The target is a DNA-binding protein from Bacteroidota, possibly a single domain of it. The site was mostly helical, with hydrophobic side chains set among several glutamates, and the binder was a 113-residue nanobody (VHH).

Target sequence: MKQMKDKFFPDSNILLYLIREFQDKKEIAITLLEKSPVISIQVINENINVCHKKFKLPDDTMKTHIEVLFERCHVSQIHKETIEDAISVMVKYKFSYYDSLIIASALETKCKVLYSEDMQHKQNIEIAGKNGIRKLTFINPFL

Starting nanobody: EVQLVESGGGVVQPGGSLRLSCVASRIIFSTRTMAWYRQTPGNQRDWLATIFSKGAALYADSVKGRFTVSRDNAKNTVYLQMNSLRPEDTALYYCRDYNDKYWGQGTLVTVSS

The structures were modeled rather than measured, so read every effect on binding as a prediction. Numbering is sequential along each chain, with no antibody scheme. Each step mutated the parent sequence, meaning the best design up to that point.

## Step 1: R96E

R96E was predicted to weaken binding severely. The binder's R96, in CDR3, had formed a salt bridge with target E27, and with glutamate there the nanobody had no reliable placement. The reversal probably turned an attraction into repulsion between carboxylates.

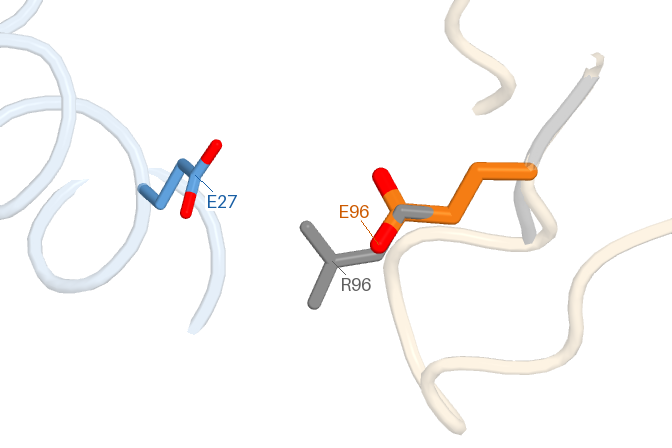
R96E laid onto the parent's pose near target E27, with the old side chain gray, the new one orange and target residues blue. Each close-up shows one of several predicted models, with close polar atoms joined by dashes; the description keeps to bonds found in a majority of the models.

## Step 2: L58Q

With L58Q, the binder was expected to bind far less tightly. Its CDR2 leucine had rested against target L18, whereas the variant gave no convincing complex. Glutamine's polar amide was presumably a poor partner for that hydrophobic surface.

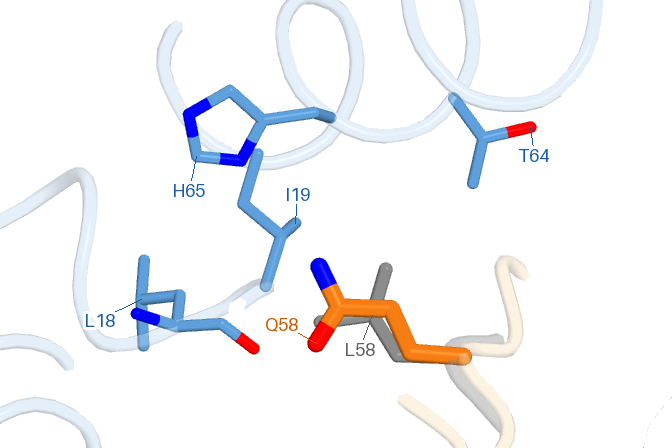
L58Q with target L18, I19, T64 and H65.

## Step 3: R32V

With R32V, the modeled binder held the target less firmly. This CDR1 position only grazed target E34 before and after, so direct contacts did not explain the loss. Removing a positive charge near an acidic surface may have mattered.

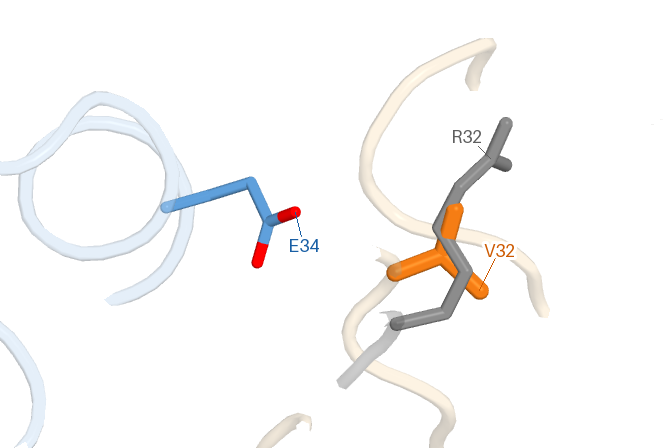
R32V beside target E34.

## Step 4: S53G

All told, the S53G variant was predicted to bind more strongly, and it became the parent sequence. In CDR2, glycine gave up serine's side-chain hydrogen bonds to target E71 and R72 but kept the backbone hydrogen bond to E71. Meanwhile, binder T31 gained a backbone hydrogen bond to target R72. Glycine's small size and flexibility may have let the loops settle better against the helix.

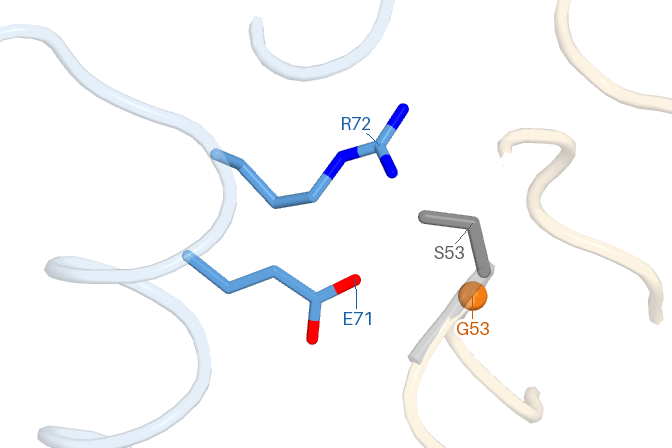
S53G with target E71 and R72.

## Step 5: K54N

With K54N in place, the binder appeared in the predictions to fall far short of the parent sequence. Its CDR2 lysine had lain against target E71 and made a backbone hydrogen bond to it, but the variant could not be placed with confidence. A short, neutral amide probably suited this acidic patch less than a long, positive side chain.

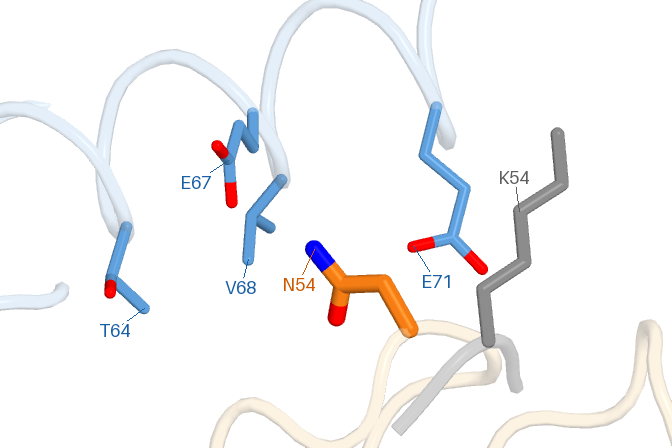
K54N with target T64, E67, V68 and E71.

## Step 6: I28D and Y98F

The variant carrying I28D and Y98F was expected to bind more tightly than the parent sequence, and both mutations were kept. Binder position 28, in CDR1, had no lasting target contact as either residue. In CDR3, phenylalanine leaned on target E27 and I30 just as tyrosine had. The contacts left the gain unexplained, and this step could not apportion the credit.

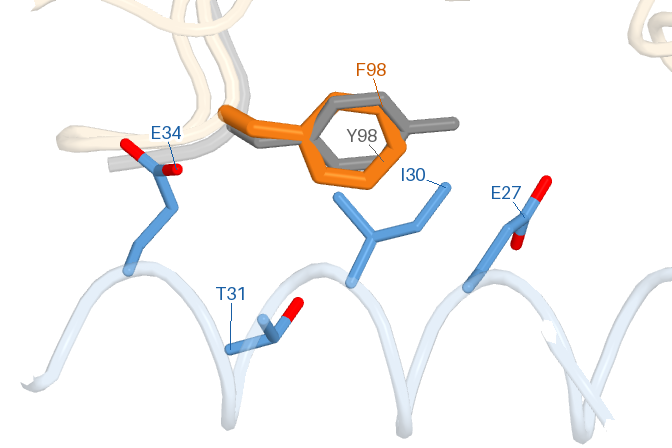
Y98F with target E27, I30, T31 and E34.

## Step 7: F98D

F98D sharply weakened predicted binding. The binder's ring had covered target E27 and I30, and with aspartate no dependable binding mode emerged. The likely cost was losing a broad nonpolar surface while bringing negative charge near the target's glutamate.

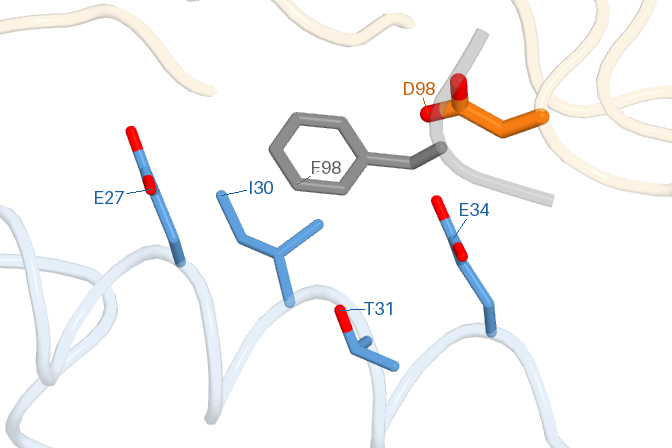
F98D with target E27, I30, T31 and E34.

## Step 8: L58V

With L58V, the binder was expected to bind much less tightly. Leucine had contacted target L18 and I19, while valine met target I30 in a shifted pose. Binder W47 also picked up I30, but binder T31 lost its bond to target R72, and binder Y37 lost its hold on target E27. Valine is hydrophobic too, so its shorter, beta-branched shape was the probable problem.

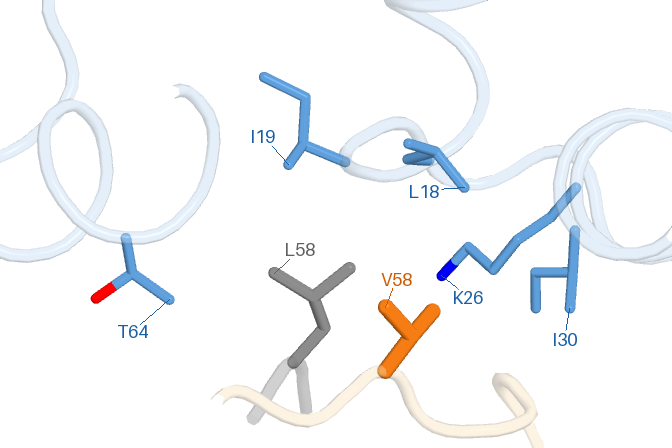
L58V with target L18, I19, K26, I30 and T64.

## Step 9: N99G

With N99G, the modeled binder held the target more firmly, so the mutation joined the parent sequence. This CDR3 position only brushed target E34 either way, but binder T33 gained a backbone hydrogen bond to that glutamate. The benefit may have been indirect, with glycine allowing a closer fit nearby.

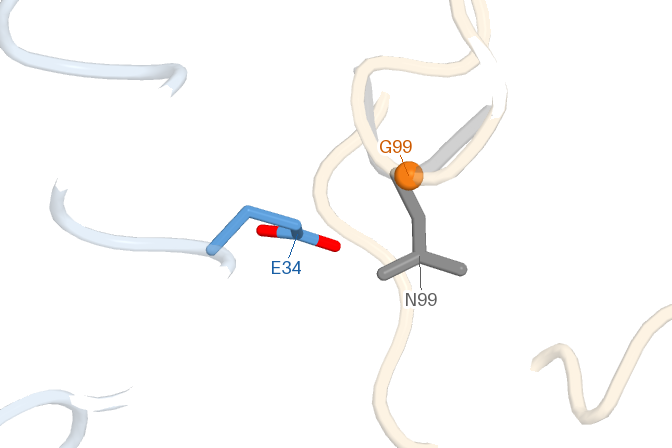
N99G beside target E34.

## Step 10: K54N

Overall, K54N on the updated parent sequence was predicted to bind more weakly. Asparagine still lay against target E71, but the backbone hydrogen bonds to it from binder positions 53 and 54 disappeared. This suggested that lysine helped position the CDR2 backbone.

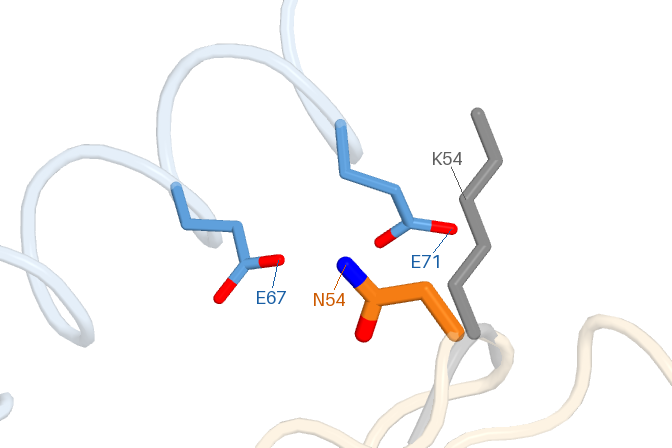
K54N with target E67 and E71.

## Step 11: T33N and K54H

With T33N and K54H in place, the binder was predicted to underperform the parent sequence badly. Binder T33, in CDR1, had hydrogen-bonded to target E34, and binder K54 had engaged target E71. The variant had no trustworthy pose, and either mutation, or both, could have been responsible.

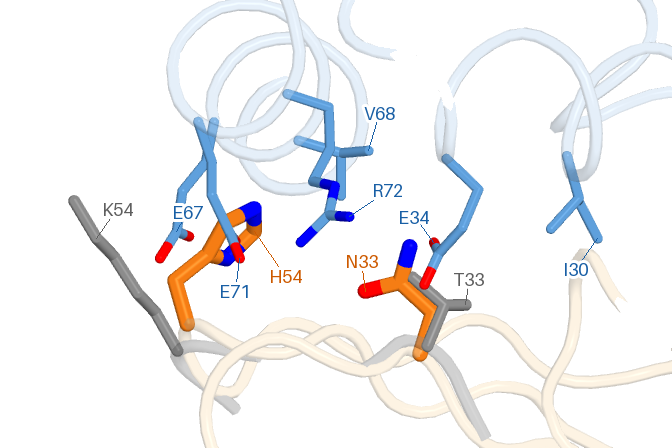
T33N and K54H laid onto the parent's pose, with target I30, E34, E67, V68, E71 and R72.

## Step 12: F52M

One would have expected the F52M variant to bind more weakly than the parent sequence. Methionine preserved this CDR2 position's contacts with target V68 and R72, but binder L58 lost touch with target L18. The rigid ring may have braced the surrounding interface better than a flexible chain could.

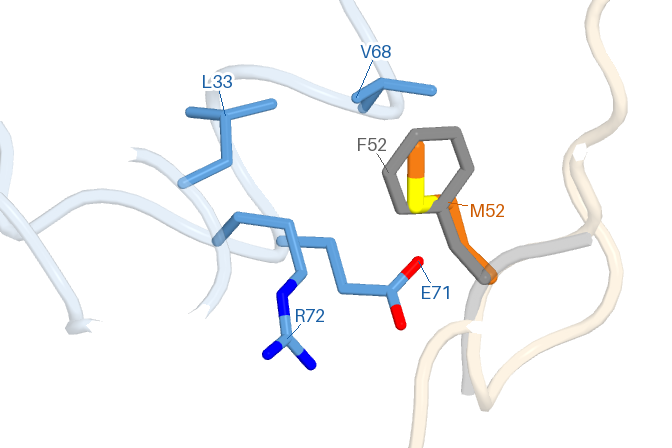
F52M with target L33, V68, E71 and R72.

## Step 13: L58V

L58V, now alongside G99, again greatly weakened predicted binding. The nanobody shifted, and its residue 58 traded target L18 and I19 for K26 and I30. Binder W47 and F52 found extra packing, but hydrogen bonds from binder T31, T33 and Y37 were lost. Leucine's reach seemed to keep the wider interface in register.

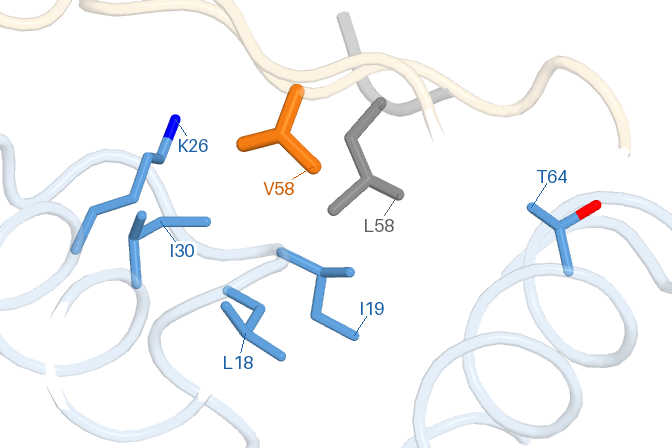
L58V with target L18, I19, K26, I30 and T64.

## Step 14: F98N

With F98N, the binder was expected to bind far less tightly. Where phenylalanine had pressed against target E27 and I30, asparagine only skimmed I30 and E34. Binder R96 lost its salt bridge, although binder F52 gained contact with target L33. Since neutral asparagine fared poorly just as aspartate had, the missing ring was the likelier shared cause.

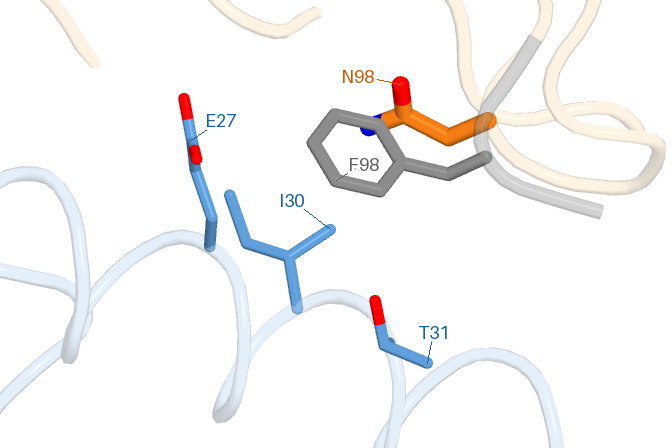
F98N with target E27, I30 and T31.

## Step 15: G53Q and K54R

With G53Q and K54R, the modeled binder held the target less firmly. Arginine kept lysine's contacts with target E71, while glutamine retained the backbone bond, added packing against E71 and hydrogen-bonded to target R72. These richer contacts did not explain the decline, and neither mutation was tested alone.

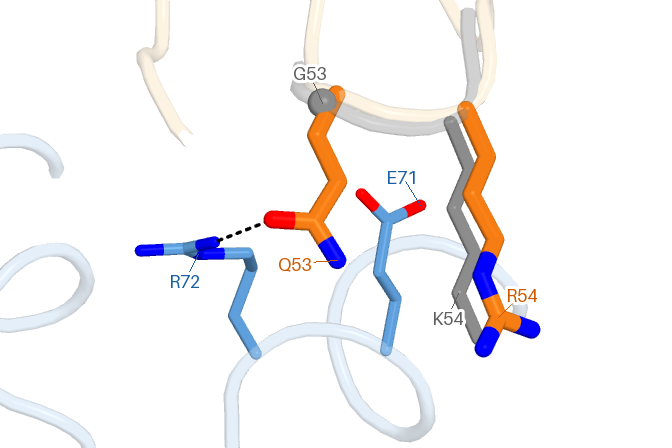
G53Q and K54R with target E71 and R72.

## Step 16: K54Y

All told, the K54Y variant was predicted to bind much more weakly. Lysine's packing and backbone bond with target E71 gave way to an uncertain placement of the whole nanobody. A bulky, uncharged ring was probably a poor substitute beside the target's glutamates.

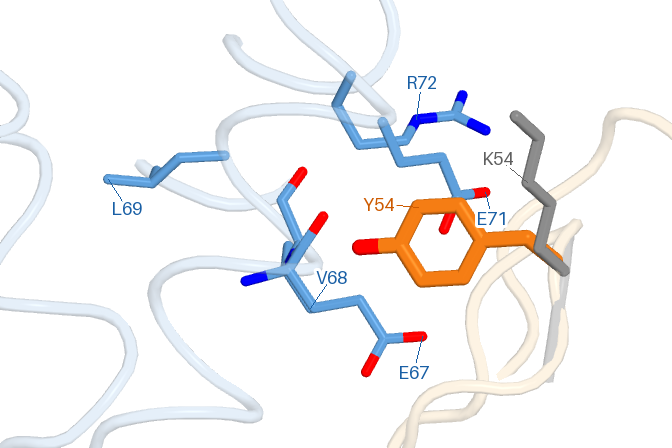
K54Y laid onto the parent's pose, with target E67, V68, L69, E71 and R72.

## Step 17: R96N

With R96N in place, the modeled binder fell far behind the parent sequence. The salt bridge to target E27 vanished, and asparagine found no stable partner. The nanobody moved, with its T33 switching from target E34 to E71 and its Y37 bonding to target E34. Even a neutral replacement was costly, suggesting that arginine's reach and charge helped orient the binder.

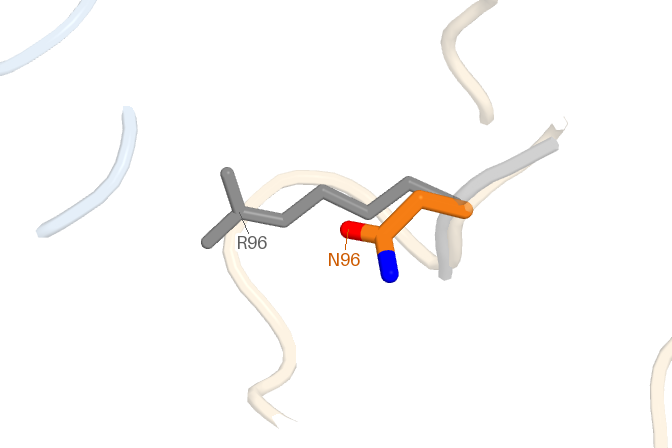
R96N, with the old binder laid onto the new pose and no target residue near enough to draw.

## Step 18: F98Y

The F98Y variant was expected to bind about as tightly as the parent sequence, which was retained. Both rings sat against target E27 and I30, and with tyrosine present, binder F52 gained contact with target L33. Binder R96 lost its salt bridge without an evident net penalty, so that contact alone may not explain arginine's value. The tie also hinted that I28D contributed in step 6, though the background had since changed.

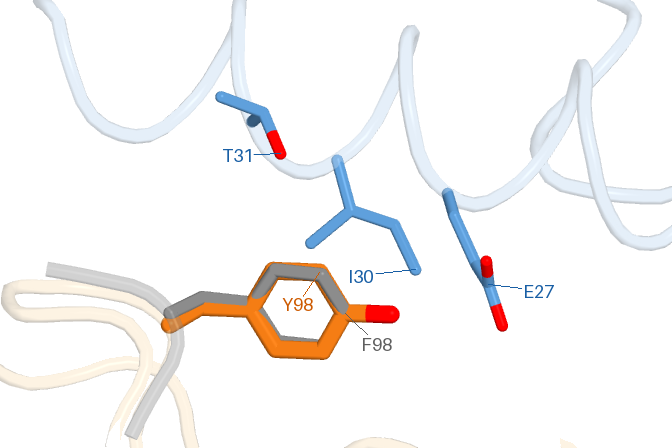
F98Y with target E27, I30 and T31.

## The resulting design

The best design came from step 9 and carried I28D, S53G, Y98F and N99G. It was predicted to bind far better than the starting nanobody, with a confidently modeled interface.

Final sequence: EVQLVESGGGVVQPGGSLRLSCVASRIDFSTRTMAWYRQTPGNQRDWLATIFGKGAALYADSVKGRFTVSRDNAKNTVYLQMNSLRPEDTALYYCRDFGDKYWGQGTLVTVSS

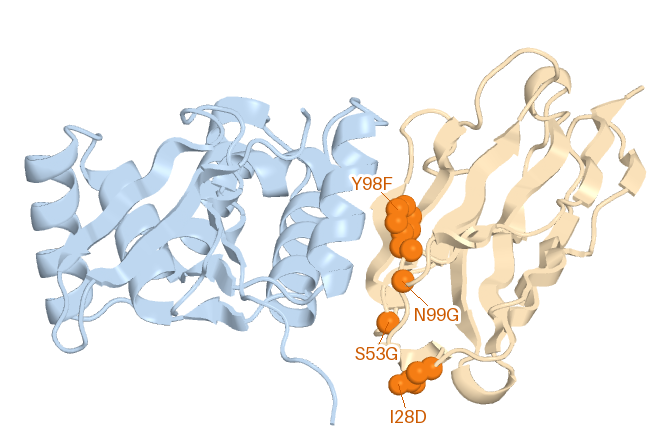
The final complex, with the target pale blue, the binder pale orange and the side chains that differ from the start as orange spheres.

For this target, the predictions favored well-fitted hydrophobic contacts: binder L58 against target L18 and I19, binder F52 against target V68 and R72, and phenylalanine or tyrosine at binder position 98 over target E27 and I30. Around these, they favored long, positive side chains, with binder R96 facing target E27 and binder K54 beside target E71. Binder T31 and T33 hydrogen-bonded to target R72 and E34 respectively. The nanobody's framework, never mutated, also took part, through Y37 at target E27 and R45 and W47 at target Q23.

Glycine was preferred at binder positions 53 and 99, where each mutation came with a new backbone hydrogen bond elsewhere. The predictions argued against a shorter or polar residue at binder position 58, small polar residues at 98, methionine at 52, and giving up the basic residues at 32, 54 or 96.